Side-chain changes in a minibinder against an OsmC family protein

The site on this OsmC family protein, from Pseudomonadota, posed a problem of mixed chemistry. Its largely helical surface set a few nonpolar and aromatic side chains among lysines and arginines, whose flexible hydrocarbon stems end in positive charges that are costly to bury. A 71-residue minibinder was varied against it, and each trial was compared with the incumbent, the best design up to that point. All structures and effects on binding were computed, not measured.

Target sequence: MKAKISWLEGMCFEGVSESGHKIVLDGTNPGQGASPMEHVLLGAGGCSAIDVVSILEKGRQAITGCEAELNAERAENPPRVFTRIHLHFVVTGRELSEKQVARAVELSMKKYCSVIKMLEKAVEISSSFDIREA

Starting binder: NNSGKPSPEAQAILKKLRKLAKAVAEATGNMEAGKEINLMIDDAERESKPVDVKIMILLIIDAIEEVPENQ

A model of the two together, with the target as the first chain:
Amino acid sequence: MKAKISWLEGMCFEGVSESGHKIVLDGTNPGQGASPMEHVLLGAGGCSAIDVVSILEKGRQAITGCEAELNAERAENPPRVFTRIHLHFVVTGRELSEKQVARAVELSMKKYCSVIKMLEKAVEISSSFDIREA
Amino acid sequence: NNSGKPSPEAQAILKKLRKLAKAVAEATGNMEAGKEINLMIDDAERESKPVDVKIMILLIIDAIEEVPENQ
């Protein structure tokens, strides 16, 4: 896997993935893009939410929406790494099985989300979920 | 070589789960839930990726355990 980061101006950079998708990273907050740590957090949430949706679809659940709300804590001292991340999933659909939603979250967090499996070696990870009827 | 089928071991498990789903549907009177579980088993029988078959088997077991009595 390859990617390229290019300086634009100030603390603002452009990232380009091997697949050609572009993002903006900014060391200034607020700035022209999300900070590098914000992109890491979004990557963790996105990776795990993709798994949750995929697993629920395999279970033939009538899913209509999925949100991952993330809350992270950072160390007091530089380099101010993430110390804790909590992922709260809000899954929306028709007559969703609570057991299958719980299983989907568990499987993503414990086995299949590569980002979470990488981060958990250094970060305390926790999760929860709510179900909403569509 | 993959014919789009799970391993022989997984196929044997799916065959047992289909029998169990039928028995539970009959015992509860909930034939609609039984039909939905059979669709899940059909999906799993067409799945060739071992990790996905394992996930589908777990989801089928969960669905069988949740069959409500039809009232």

In the starting model, binder helix 2 met target Arg60 through Leu39, Met40 and Asp43. Along binder helix 3, Val51, Asp52, Ile55, Met56 and Leu59 covered a patch around target Ile55, Lys58 and Tyr112. Farther along, binder Asp62, Glu65 and Glu66 faced the region of target Lys99 and Arg103.

1. N2G with K5S left predicted binding about the same, and the starting design remained the incumbent. Both positions lay in the binder's N-terminal loop, with no persistent target contact before or after the changes.

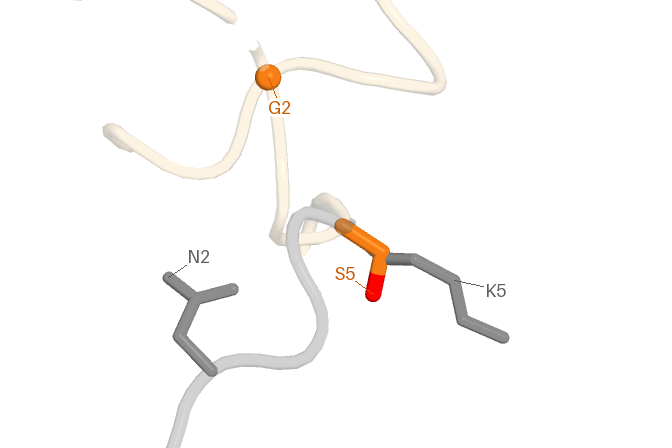
N2G and K5S, with the old binder overlaid on the new pose, old side chains gray and new ones orange; target residues, blue in other close-ups, are too distant to appear. Here and below, any dashes link polar atoms that lie close in one sampled model; only those that persist from model to model count as bonds in the text.

2. With K54D and M56F the modelled interface improved, and both changes were carried forward. On helix 3, Phe56 lay against target Lys58 as methionine had, while position 54 made no lasting contact in either form. Binder Glu36 gained a salt bridge to target Arg60 and binder Ile55 reached target Lys58, although some contacts with target Gly59 and Lys99 disappeared. The ring may have covered the lysine stem better, and an acid may have suited the basic surface, but the two effects were not separated.

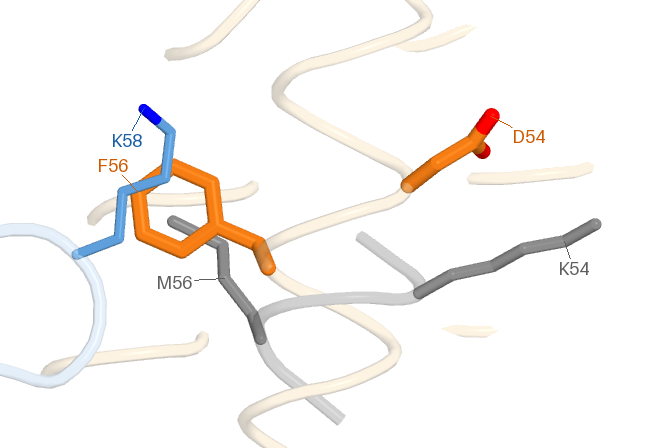
M56F and K54D, shown with target Lys58.

3. L39F with L59G made predicted binding much weaker, and the pair was discarded. In the incumbent, Leu39 rested on target Arg60 and Leu59 on target Ile55 and Lys58. The variant could not be placed reliably, so its contacts were unknown. Glycine removes a packing side chain and tends to destabilize helices, a plausible cause, though the bulkier Phe39 may have contributed.

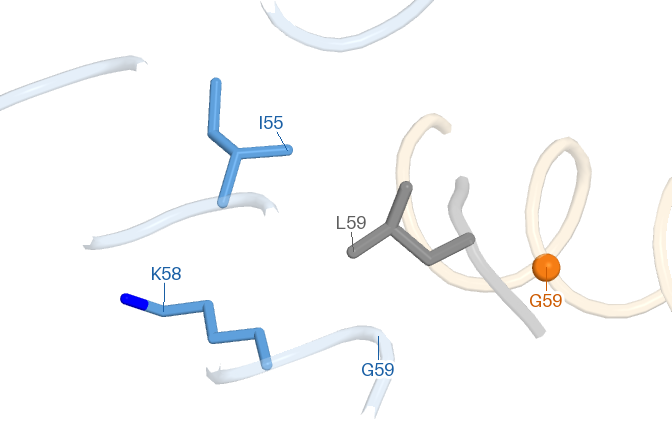
L59G, with the variant overlaid on the earlier design's pose beside target Ile55, Lys58 and Gly59.

4. L39S and I55L sent computed binding sharply down, and the incumbent stood. Binder Ile55 had nestled among target Ile55, Lys58 and Tyr112, but no dependable pose emerged for the variant. Leucine's different branching may have fitted that spot poorly, or the small, polar Ser39 may have left the stem of target Arg60 uncovered.

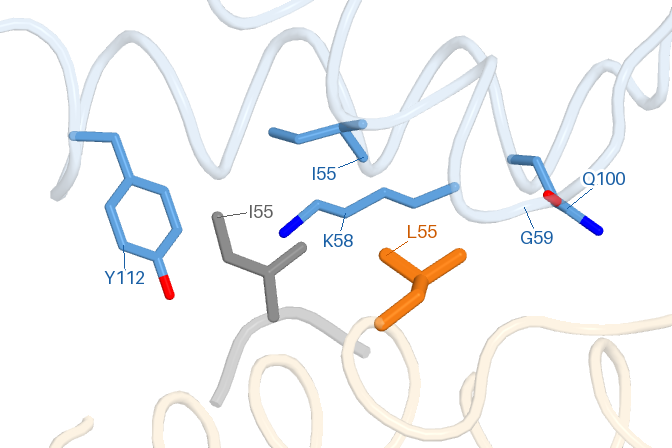
I55L, shown with target Ile55, Lys58, Gly59, Gln100 and Tyr112.

5. L58D with P68I was predicted to strengthen binding, and the variant became the incumbent. Leu58, on helix 3, had only grazed target Arg103, Leu107 and Tyr112. Asp58 packed against target Leu107, formed a salt bridge with Lys111 and hydrogen-bonded to Tyr112. Binder Asp54 and Ile55 also gained backbone hydrogen bonds to that tyrosine, while binder Glu36 and Met40 lost contacts with target Arg60. Position 68 had no steady contact either way, so the new carboxylate was the likelier cause, although it was not tested alone.

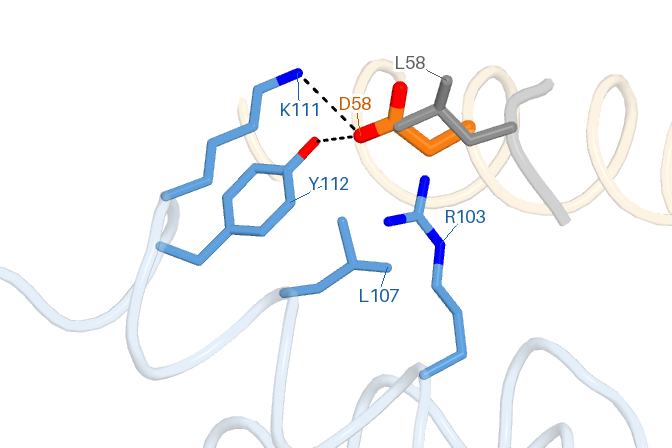
L58D, shown with target Arg103, Leu107, Lys111 and Tyr112.

6. The modelled interface deteriorated with I41T and F56M, and neither was kept. The restored Met56 still lay against target Lys58, and position 41 on helix 2 stayed out of contact. Binder Leu39 lost its packing on target Arg60, while binder Glu47 gained a salt bridge to target Lys58. The result was consistent with a preference for phenylalanine at 56, but Thr41 could also have unsettled helix 2.

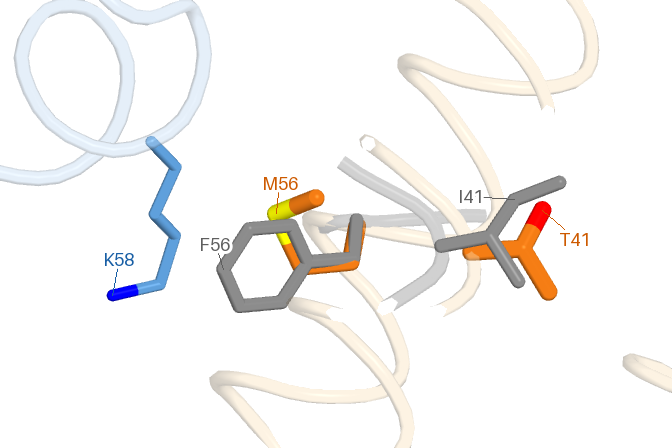
F56M and I41T, shown with target Lys58.

7. I55Y with L59Y was predicted to weaken binding greatly and was dropped. Both original binder residues had packed against target Ile55 and Lys58, and the variant had no well-defined placement. Two large rings with polar tips were probably hard to accommodate where aliphatic side chains had fitted closely.

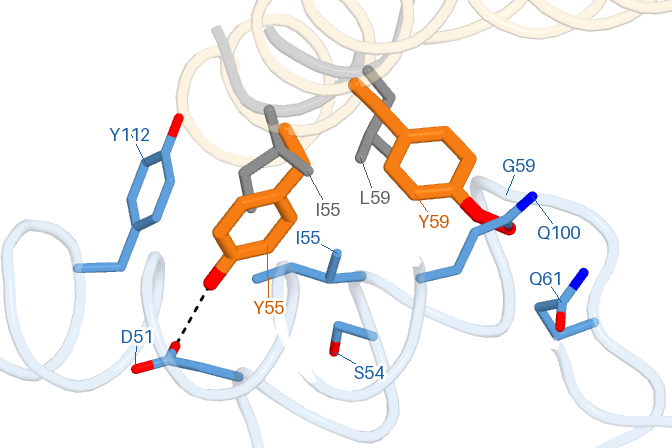
I55Y and L59Y, shown with target Asp51, Ser54, Ile55, Gly59, Gln61, Gln100 and Tyr112.

8. After L39F and E66A, computed binding went down, leaving the incumbent in place. Phe39 still leaned on target Arg60, and Ala66 gave up only a glancing contact with target Lys99. The contacts explained little, though a poorer fit of the ring or the loss of negative charge near a lysine was possible.

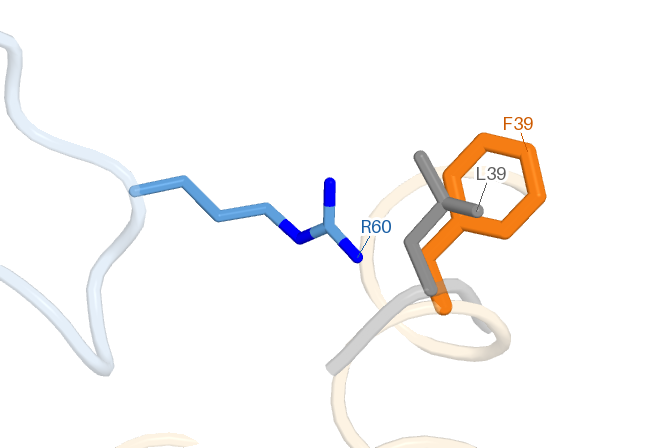
L39F, shown with target Arg60.

9. With D54F and L59Y the modelled interface deteriorated severely, and both were rejected. Binder Asp54 had engaged target Tyr112, and Leu59 had covered target Ile55 and Lys58; the variant yielded no trustworthy pose. As in trials 3 and 7, this suggested that leucine's size and shape mattered at 59, although a second change was present each time.

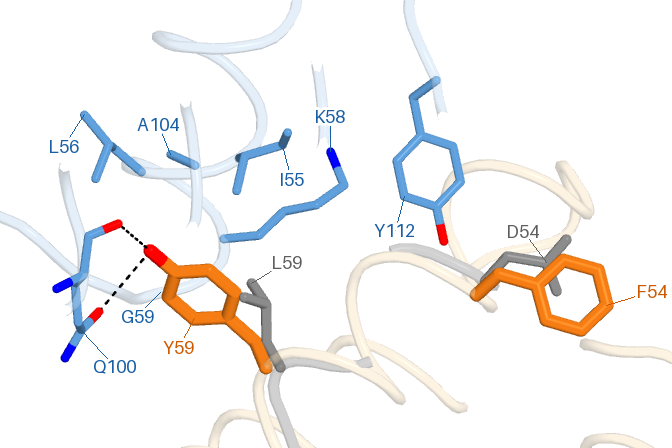
L59Y and D54F, shown with target Ile55, Leu56, Lys58, Gly59, Gln100, Ala104 and Tyr112.

10. E36N with D52N left computed binding essentially unchanged, and the incumbent was retained. Position 36 on helix 2 had no stable contact in either design. Asn52 kept the packing against target Lys58 but lost the salt bridge made by Asp52, implying that this ion pair added little.

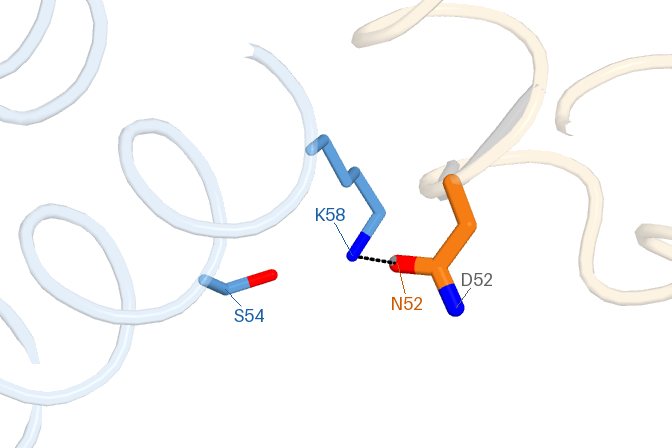
D52N, shown with target Ser54 and Lys58.

11. Predicted binding was far weaker with F56G and D58Y, which were not kept. The changes removed the ring that had covered target Lys58 and the carboxylate that had engaged target Lys111 and Tyr112. The binder's position became uncertain, and either loss, or a glycine within helix 3, could have been responsible.

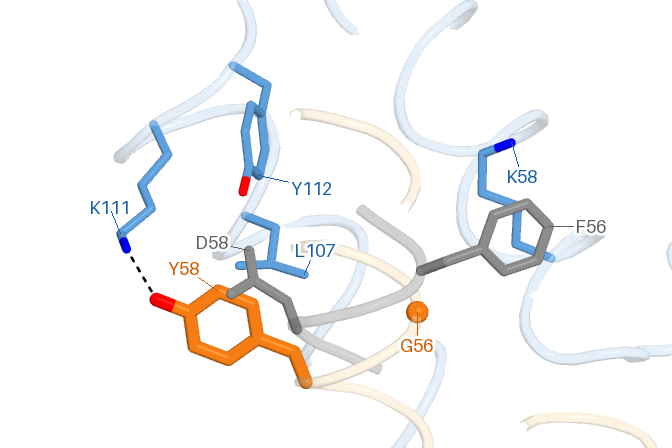
D58Y and F56G, shown with target Lys58, Leu107, Lys111 and Tyr112.

12. With M40L and E66D computed binding went up, and both entered the incumbent. Leu40 on helix 2, like methionine, only brushed target Lys58 and Gly59, and it no longer reached Arg60. Late in helix 3, Asp66 made a salt bridge with target Lys99, which glutamate had scarcely touched. The shorter acid may have positioned its charge better, though a contribution from Leu40 could not be excluded.

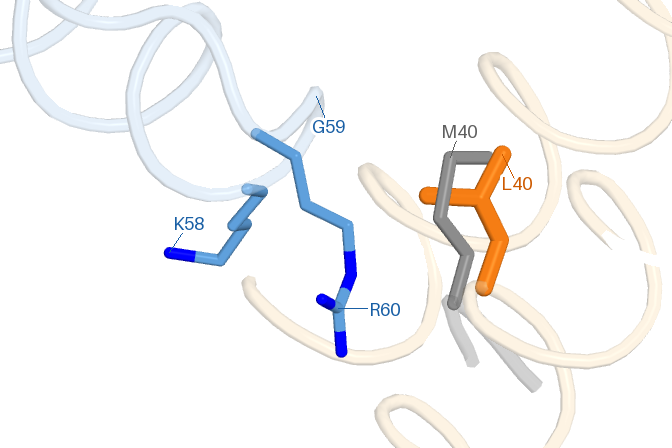
M40L, shown with target Lys58, Gly59 and Arg60.

13. D43E with I55V made predicted binding much weaker, and the incumbent stood. Glu43 preserved the salt bridge to target Arg60, and Val55 preserved the contacts with target Ile55, Lys58 and Tyr112. A close approach of like charges, binder Arg46 and target Arg60, even disappeared. The contacts therefore did not explain the loss; looser packing by the smaller valine or strain in the longer acid remained conjecture.

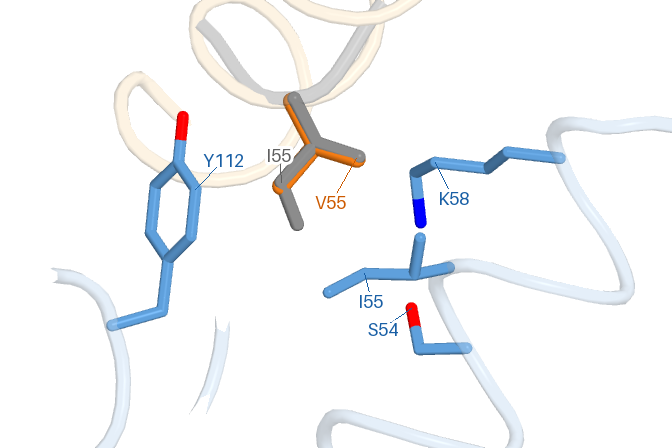
I55V, shown with target Ser54, Ile55, Lys58 and Tyr112.

14. V51D and D54I caused the modelled interface to deteriorate sharply and were discarded. Early in helix 3, Asp51 lost valine's packing against target Tyr112, while Ile54 touched that residue without the former backbone hydrogen bond. Binder Ile55 also lost its hydrogen bond to the tyrosine, and binder Asp58 its packing on target Leu107. Exchanging the nonpolar and acidic positions apparently disturbed the whole arrangement around the ring.

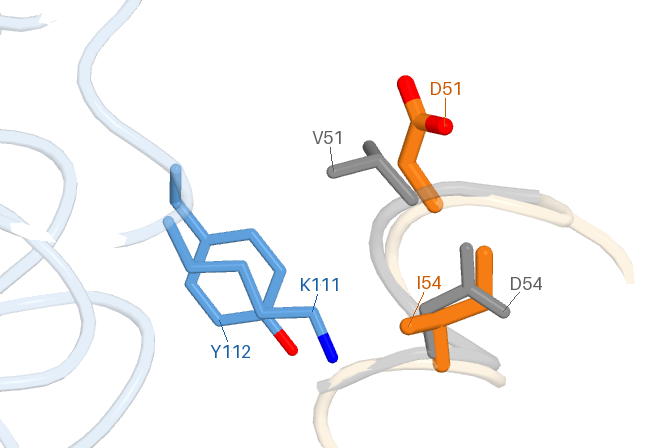
D54I and V51D, shown with target Lys111 and Tyr112.

15. D52S with D66E made no appreciable difference to predicted binding, and neither was adopted. The binder's salt bridges to target Lys58 and Lys99 both dwindled to marginal contacts. This agreed with the tolerance of position 52 in trial 10 and cautioned against crediting Asp66 alone for trial 12.

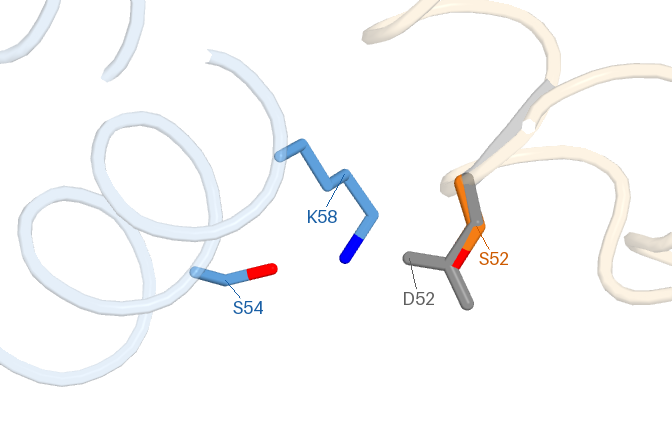
D52S, shown with target Ser54 and Lys58.

16. I55V with D66T was predicted to weaken binding, so the incumbent was kept. Val55 again retained isoleucine's contacts, while Thr66 replaced the salt bridge to target Lys99 with a hydrogen bond. Because that bridge had seemed dispensable in trial 15 and both valine variants fared poorly, the smaller side chain at binder position 55 was the likelier cause.

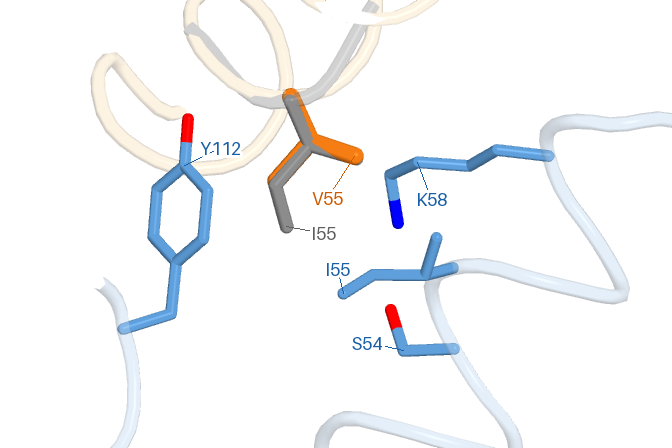
I55V, shown beside target Ser54, Ile55, Lys58 and Tyr112.

17. Computed binding went down with D52N and D54W, and both were dropped. Asn52 again lost the salt bridge to target Lys58, and Trp54 kept the backbone hydrogen bond to target Tyr112 but not the packing. Since D52N had been tolerated in trial 10, suspicion fell on the bulky, uncharged tryptophan.

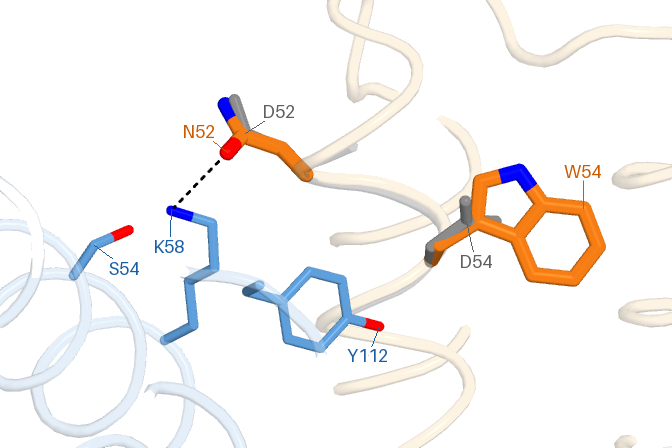
D52N and D54W, shown with target Ser54, Lys58 and Tyr112.

18. L39P with F56H gave weaker predicted binding and did not displace the incumbent. Pro39 only skimmed target Arg60, which binder Leu40 now packed against, and His56 remained on target Lys58. Proline may have distorted helix 2, and the more polar histidine may have suited the lysine stem less well than phenylalanine.

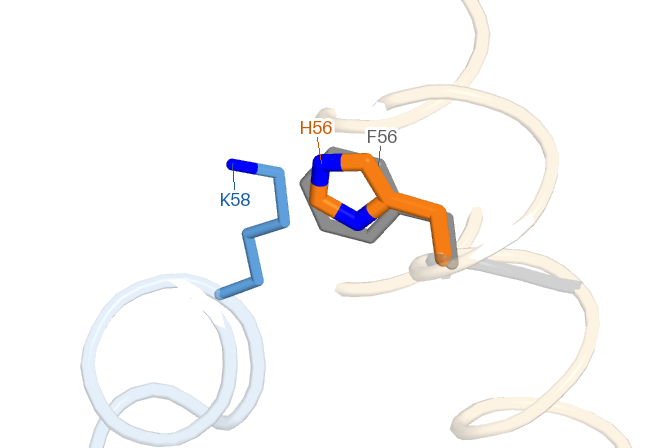
F56H, shown with target Lys58.

The best design overall came from trial 12 and carried M40L, K54D, M56F, L58D, E66D and P68I. Its predicted binding was far stronger than that of the starting binder, and its interface was modelled with confidence.

Final binder: NNSGKPSPEAQAILKKLRKLAKAVAEATGNMEAGKEINLLIDDAERESKPVDVDIFIDLIIDAIEDVIENQ

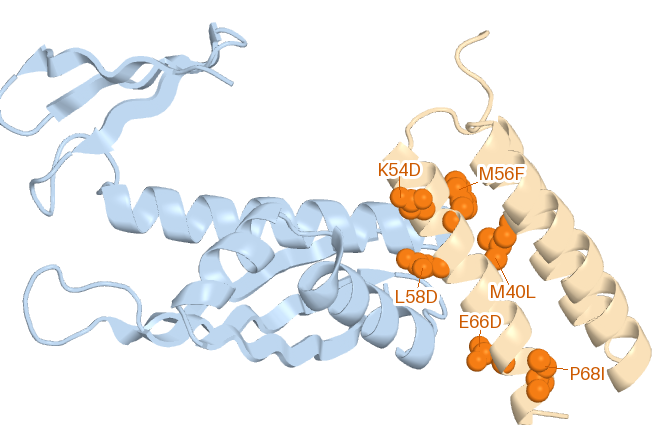
The whole final complex, with the target pale blue, the binder pale orange and side chains that differ from the start as orange spheres.

Taken together, the predictions favored a closely fitted nonpolar strip on binder helix 3. Binder Ile55 and Leu59 covered target Ile55 and Lys58, Phe56 lay against the same lysine, and binder Val51 and Ile55 met target Tyr112. On helix 2, Leu39 supplied packing and Asp43 a countercharge for target Arg60.

Beside the strip, the predictions favored short acids: Asp58 to engage target Lys111 and Tyr112, and Asp54 next to that tyrosine. Binder Asp62 paired with target Arg103 but was never varied. The salt bridges from binder positions 52 and 66 appeared less important, since asparagine or serine at 52 and glutamate at 66 were tolerated.

The predictions disfavored variants that reshaped binder Ile55, even to leucine or valine, or that put glycine or tyrosine at 59, a large hydrophobic residue at 54, an acid at 51 or tyrosine at 58. Every variant that replaced Leu39 or Phe56 also lost ground. Because changes always came in pairs, these preferences remained inferences, best supported where different pairings agreed.